Mutating a nanobody against a winged helix-turn-helix protein

The target is a winged helix-turn-helix DNA-binding protein from Bacillales, possibly just one domain of it: MNDTLRITNVLNDDTRLSIYEYISKKHNGVNVQEIATQFNIHPNVARLHLSKLEDIGMVNSHIQKNKKGGRPFRI

The starting nanobody, numbered sequentially along the chain, is: QVQLVESGGGLVQPGGSLRLSCAASGFTLIAIEAAWFRQAPGKEREGVSWLRIFSGRTTYVDSVKDRFTISRHNANNTVYLQMNMLKPEDTAIYYCAAEGINVDNPGAGGQVYWGQGTQVTVSS

Co-folded model of the target and the binder:
Amino acid sequence: MNDTLRITNVLNDDTRLSIYEYISKKHNGVNVQEIATQFNIHPNVARLHLSKLEDIGMVNSHIQKNKKGGRPFRI
Amino acid sequence: QVQLVESGGGLVQPGGSLRLSCAASGFTLIAIEAAWFRQAPGKEREGVSWLRIFSGRTTYVDSVKDRFTISRHNANNTVYLQMNMLKPEDTAIYYCAAEGINVDNPGAGGQVYWGQGTQVTVSS
């Protein structure tokens, strides 16, 4: 797939771009609940935005080995 | 009962293959990420493989690269771990994990669900 077209399509959402910019200013990563609260959106909506950013490699996270609260999302 | 269920474990000789399966039981899960973890006797649980559901991107720990393949079958919403060229050091309880939205309780947002594990034993 053309990487430029894929990145452009993911970033063609004002809320999602704003979420990316917010995460870029956080040194220790952010979790889904912080994004949901910051942007006044449902946690499921926040998680789906984060998944799209993950898919193009702009944000990183993985399921953790322990049952912890919200995993961090980082640039 | 809401849980993930693994199957396909068992006893196999070195060099053999097994395919593990994982499906949601008791609920409908819109999965975002799936993963396999394993825990050998006396060791901490470790991640083995991750699959990003929407993109299909996969990640593996180095010790299983080129031997294990994580995949998902869209029609039955089942996640698999194909394990080839198995070694005694692959002996462990294998756990399925998935992050997603439980359709029946969507308010939780991004919960991680775990299976109870399936034993894989690689021995002569």

All structures and outcomes here are computed, and none has been measured.

The first mutant changes the nanobody's arginine 52 to isoleucine and serine 55 to histidine, and is predicted to diminish binding. In CDR2, Arg52 forms a salt bridge with the target's Glu54 and a hydrogen bond to its Ser61 backbone, while Ser55 rests against its Asp55. Isoleucine can make neither bond, a plausible cost, though the mutant has no reliable pose to check. The starting design remains the baseline.

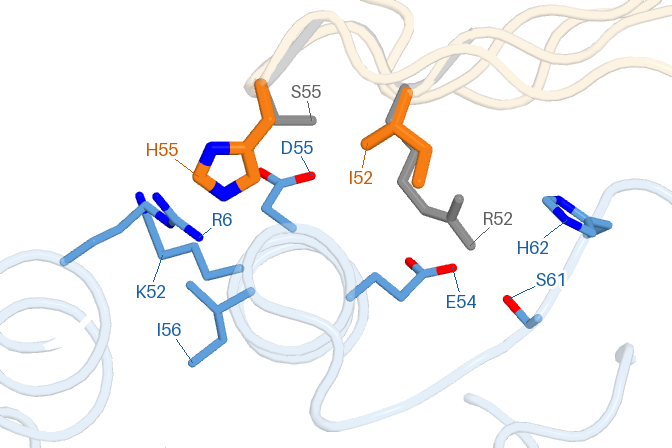
Arginine 52 to isoleucine and serine 55 to histidine, overlaid on the baseline pose near the target's Glu54, Asp55 and Ser61, with old side chains gray, new ones orange and target residues blue. Dashes in these pictures mark polar contacts in a single prediction; the description keeps to bonds found in a majority of the models.

Changing only arginine 52 to histidine is also predicted to diminish binding. No dependable pose emerges. Histidine is shorter and mostly uncharged, so it probably cannot replace the salt bridge to the target's Glu54.

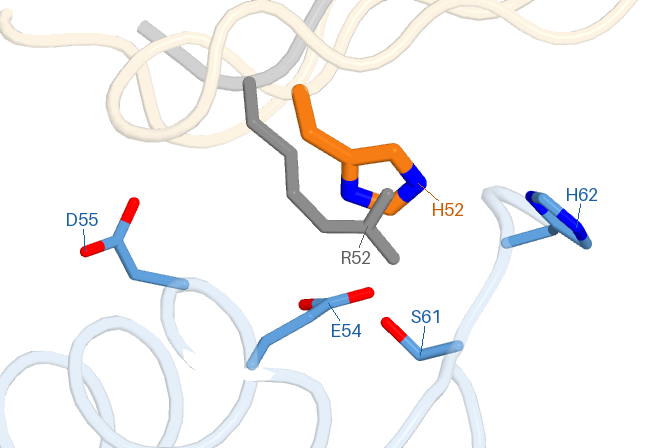
Arginine 52 to histidine, with the target's Glu54, Asp55, Ser61 and His62.

Next come arginine 57 to proline and isoleucine 101 to valine, which together diminish predicted binding. Arg57 in CDR2 only grazes the target's Glu54 and Gly57, and Ile101 in CDR3 leans on its Asn44. Proline might distort its loop, or valine might fall short, but the mutant's placement is too uncertain to say.

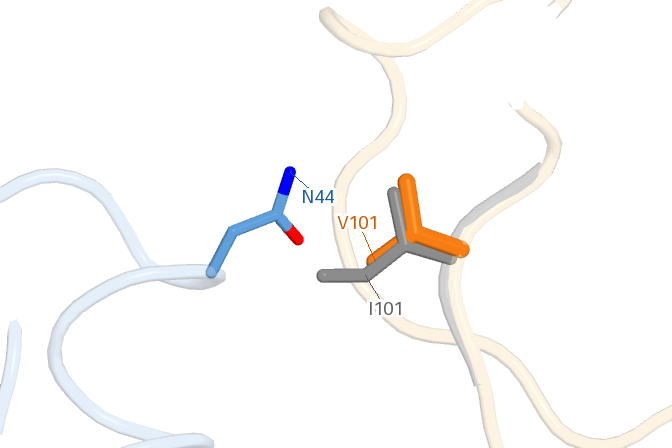
Isoleucine 101 to valine, overlaid on the baseline pose beside the target's Asn44.

Mutating tryptophan 50 to threonine is predicted to diminish binding. This CDR2 tryptophan lies against the target's His62 and hydrogen bonds to its Ile63 backbone. The mutant does not dock convincingly, and little threonine likely lacks the surface and reach for those jobs.

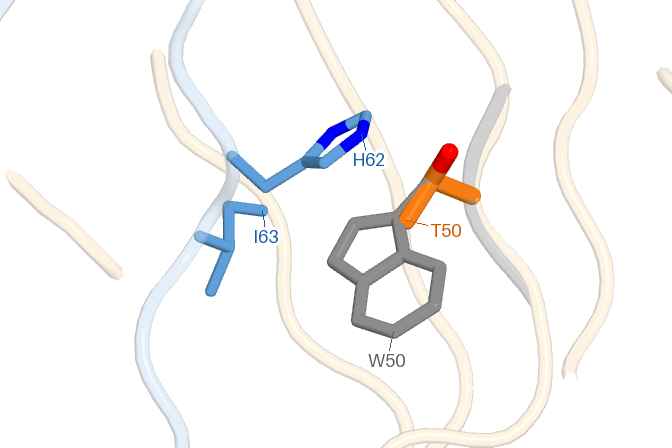
Tryptophan 50 to threonine, overlaid on the baseline pose with the target's His62 and Ile63.

Pairing phenylalanine 54 to histidine with glycine 107 to tyrosine diminishes predicted binding too. Phe54 in CDR2 just brushes the target's Asp55, as Gly107 in CDR3 does its His42. Such light contacts do not explain why the mutant has no trustworthy pose.

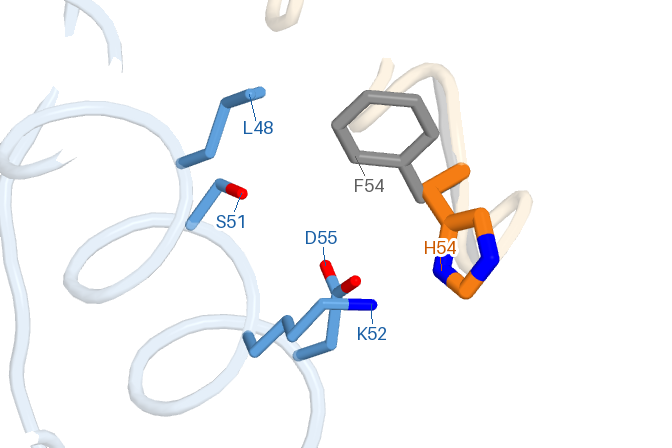
Phenylalanine 54 to histidine, overlaid on the baseline pose near the target's Ser51 and Asp55.

With alanine 97 to serine and glutamate 99 to alanine, the prediction is again diminished binding. Both CDR3 residues touch the target's Ile63, and Glu99 also forms salt bridges with its Arg47 and Arg71. The mutant's pose is unresolved. Losing the charge is the obvious suspect, although a polar serine beside Ile63 could contribute.

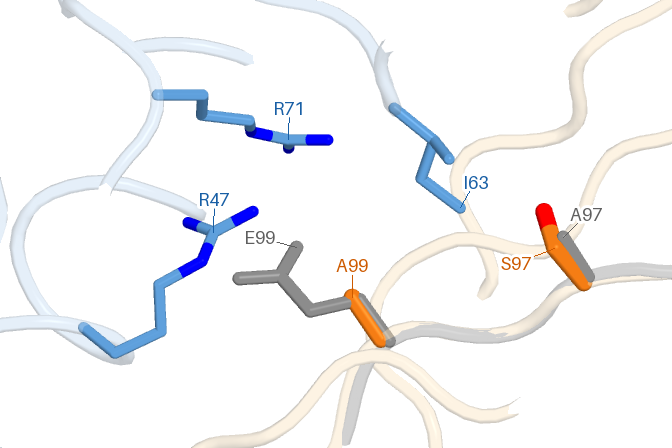
Alanine 97 to serine and glutamate 99 to alanine, overlaid on the baseline pose with the target's Arg47, Ile63 and Arg71.

Isoleucine 32 to tyrosine is predicted to boost binding greatly. In CDR1, isoleucine contacts only the target's Arg47, whereas tyrosine also reaches Ser51 on the same helix. A broad ring suits arginine's long, flat-ended side chain, and the wider coverage probably explains the gain. The nanobody's Glu99 shifts its packing from Arg47 to Arg71 but keeps both salt bridges. This mutant becomes the baseline.

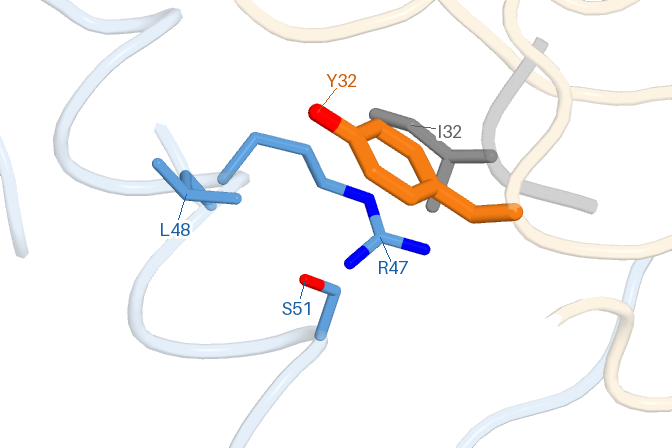
Isoleucine 32 to tyrosine, with the target's Arg47, Leu48 and Ser51.

Glutamate 99 to tryptophan sharply diminishes predicted binding. It puts a bulky, neutral ring where an acid bridged the target's Arg47 and Arg71, and no credible pose remains. Taken with the earlier alanine, this suggests the site needs negative charge.

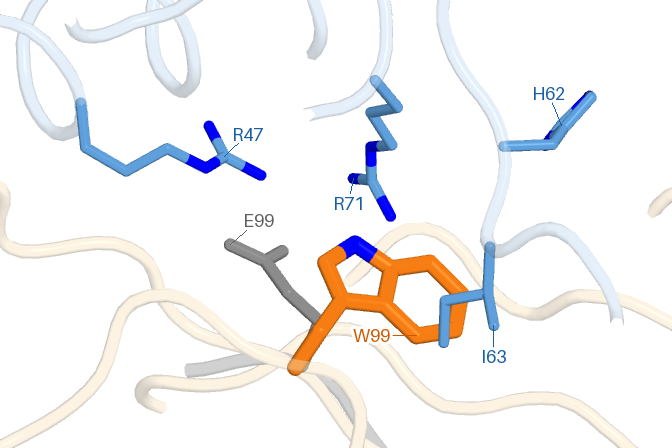
Glutamate 99 to tryptophan, overlaid on the baseline pose with the target's Arg47, Ile63 and Arg71.

The combination of arginine 52 to lysine and glycine 110 to proline is predicted to boost binding. Lysine gives up arginine's packing against the target's Glu54 but preserves the salt bridge and the bond to the Ser61 backbone. Like arginine, it sits near the target's similarly charged Arg71. In CDR3, Gly110 hardly met the target's Asn44, while proline nestles against Pro43, Asn44 and Arg47 and may stiffen the loop.

Elsewhere, the nanobody's Trp50 gains packing with the target's Ile63, Glu99 regains it with Arg47, and Arg57 hydrogen bonds to the target's Glu54 backbone. The nanobody's Gly109 loses its backbone bond to Asn44. Neither mutation is tested alone, so the credit cannot be divided, and both enter the baseline.

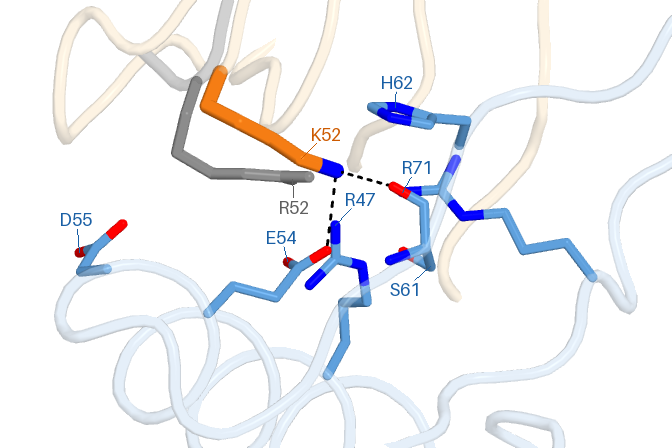
Arginine 52 to lysine, with the target's Glu54, Ser61 and Arg71.

Glycine 107 to alanine leaves predicted binding essentially unchanged. Either residue merely skims the target's His42, so the extra methyl seems to add little. The baseline keeps glycine.

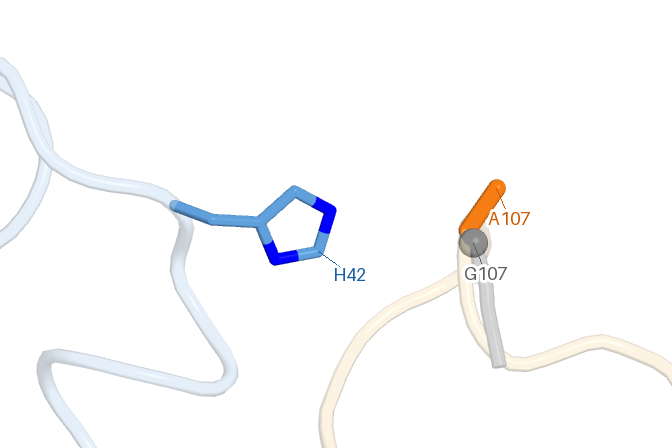
Glycine 107 to alanine, beside the target's His42.

A mutant with phenylalanine 54 to proline and glycine 107 to leucine is predicted to diminish binding substantially. In this baseline Phe54 rests on the target's Asp55, but proline holds no lasting contact, and leucine still only grazes the target's His42. The nanobody shifts, pulling its Tyr32 off Ser51 and its framework Trp114 off Lys67. Proline may reshape CDR2, though leucine cannot be ruled out.

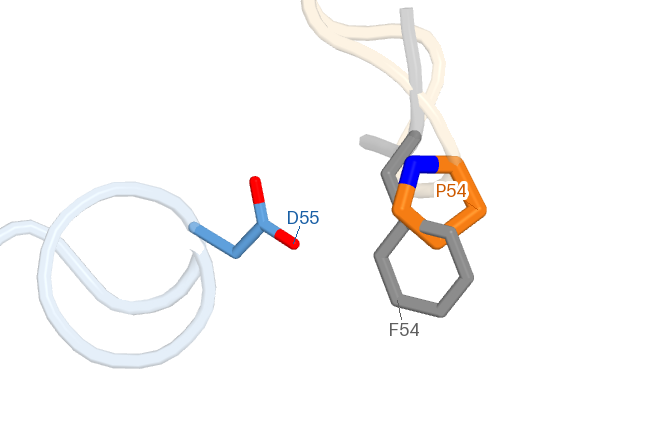
Phenylalanine 54 to proline, beside the target's Asp55.

Tyrosine 32 to asparagine greatly diminishes predicted binding. Asparagine still meets the target's Arg47 but misses Ser51, and the nanobody's Trp114 loses Lys67. Isoleucine missed Ser51 too, which supports the idea that this position needs the ring's size and reach.

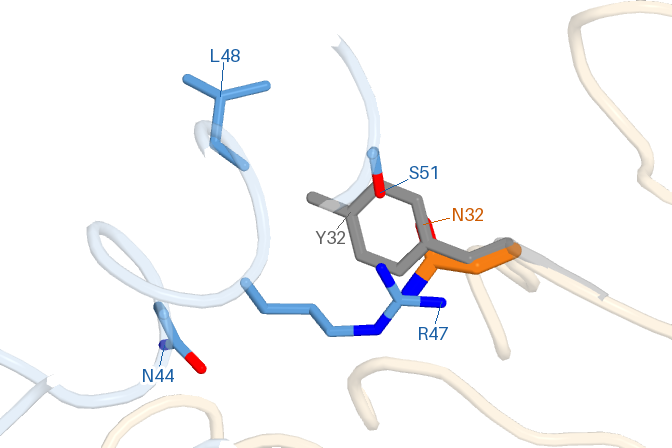
Tyrosine 32 to asparagine, with the target's Arg47 and Ser51.

For lysine 52 to asparagine with serine 55 to threonine, predicted binding is strongly diminished. The pose becomes uncertain. Threonine is a modest change beside the target's Asp55, but asparagine, like isoleucine and histidine before it, lacks the long, positive side chain that pairs with the target's Glu54. That seems the likelier cause.

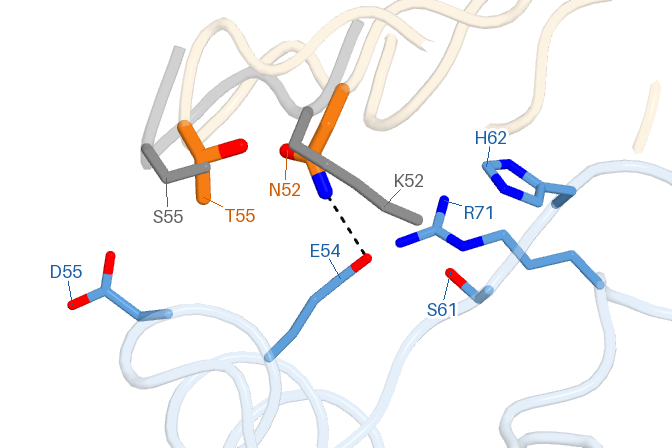
Lysine 52 to asparagine and serine 55 to threonine, with the target's Glu54, Asp55 and Ser61.

Glutamate 33 to lysine plus glycine 109 to arginine is predicted to diminish binding severely. Glu33 in CDR1 forms a salt bridge with the target's Arg71, and both touches and hydrogen bonds to its His62 and Ile63, the latter through the backbone. Gly109 has only a faint contact with the target's Asn44. No clear pose survives, perhaps because positive charge is added opposite an already basic surface.

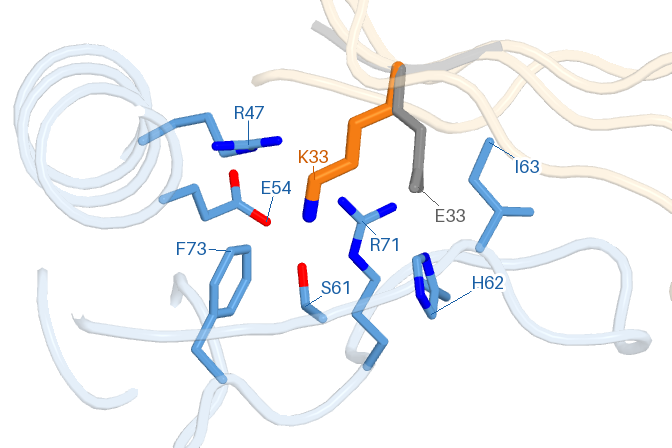
Glutamate 33 to lysine, overlaid on the baseline pose with the target's His62, Ile63 and Arg71.

Combining tyrosine 32 to glycine with alanine 35 to isoleucine diminishes predicted binding by a wide margin. Glycine removes the ring covering the target's Arg47 and Ser51, while isoleucine adds bulk where CDR1's Ala35 already meets its Ile63. Either could account for the lack of a settled pose.

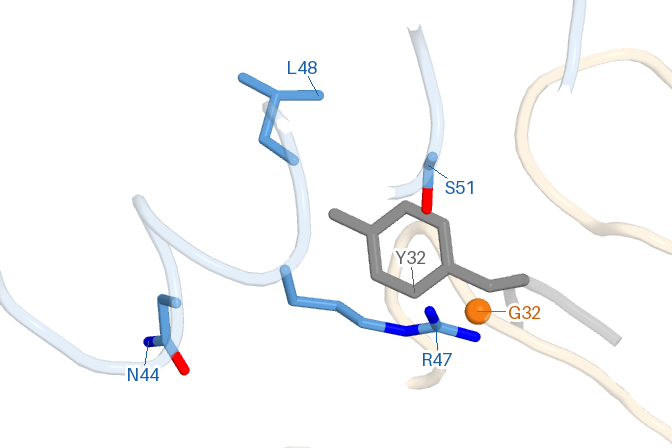
Tyrosine 32 to glycine, with the target's Arg47 and Ser51.

Tyrosine 32 to isoleucine alongside glutamate 33 to lysine is predicted to diminish binding heavily. The nanobody lands elsewhere, with Ile32 against the target's Leu11 and Lys33 in a salt bridge with its Glu21. The starting design held the original site with Ile32, so the charge reversal opposite the target's Arg71 probably drives the move.

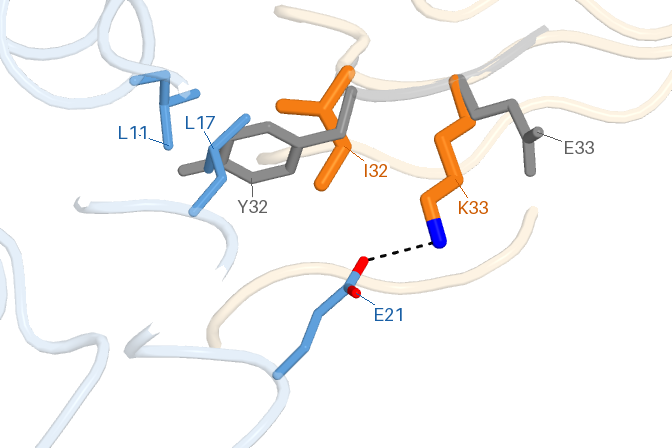
Tyrosine 32 to isoleucine and glutamate 33 to lysine, with the baseline nanobody overlaid on the new pose near the target's Leu11 and Glu21.

When glutamate 99 to phenylalanine joins proline 106 to tryptophan, predicted binding is greatly diminished. Phenylalanine cannot form the salt bridges to the target's Arg47 and Arg71, and replacing Pro106 may disturb the CDR3 backbone where it hydrogen bonds to Asn44. With no firm pose, both explanations are tentative.

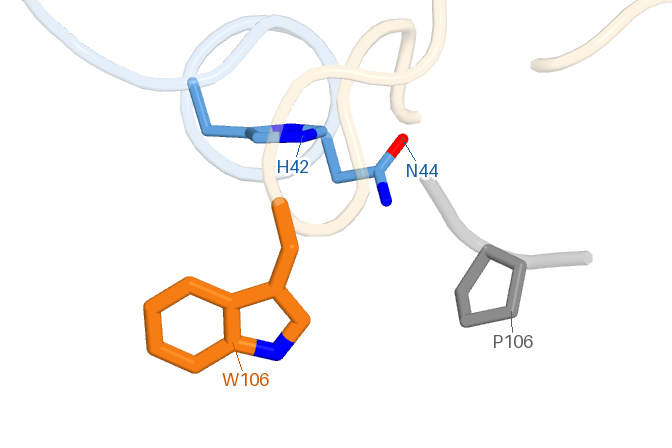
Proline 106 to tryptophan, overlaid on the baseline pose with the target's His42 and Asn44.

Alanine 35 to methionine with proline 110 to asparagine is also predicted to diminish binding sharply. The complex cannot be modelled with any assurance. Methionine may crowd the target's Ile63, and asparagine gives up the ring that fits against its Pro43, Asn44 and Arg47.

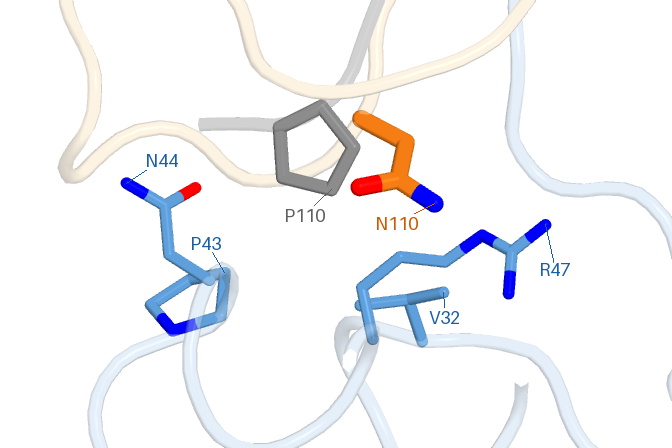
Proline 110 to asparagine, overlaid on the baseline pose with the target's Pro43, Asn44 and Arg47.

The best design overall carries isoleucine 32 to tyrosine, arginine 52 to lysine and glycine 110 to proline. Its interface is confidently modelled, and it is predicted to bind far better than the start.

Its sequence is: QVQLVESGGGLVQPGGSLRLSCAASGFTLIAYEAAWFRQAPGKEREGVSWLKIFSGRTTYVDSVKDRFTISRHNANNTVYLQMNMLKPEDTAIYYCAAEGINVDNPGAGPQVYWGQGTQVTVSS

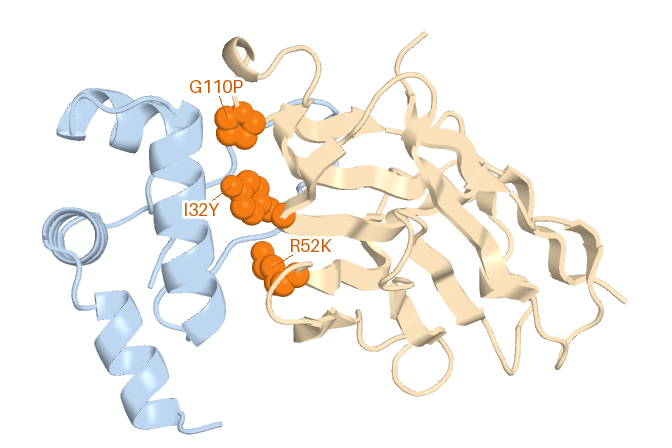
The whole final complex, with the target pale blue, the nanobody pale orange and side chains that differ from the start as orange spheres.

For this target, the predictions favor matched charges. That means glutamates at nanobody positions 33 and 99, facing the target's Arg71 and, for position 99, Arg47 too. It also means a long, positive side chain at 52 to reach the target's Glu54 and Ser61 backbone.

They also favor rings in particular places: tyrosine at 32 across the target's Arg47 and Ser51, tryptophan at 50 against its His62 and Ile63, and probably proline at 110 against its Pro43, Asn44 and Arg47. Alanines at 35 and 97 and phenylalanine at 54 look worth keeping, though they were only changed in pairs. The framework's Phe37, Glu44 and Trp114 contact the target's loop from Ile63 to Lys67, but were never varied.

The changes to avoid are those that remove or reverse the paired charges or shrink the rings at 32 and 50. Extra bulk beside the target's Ile63 looks risky, and enlarging position 107, at the edge of the interface, brings no predicted benefit.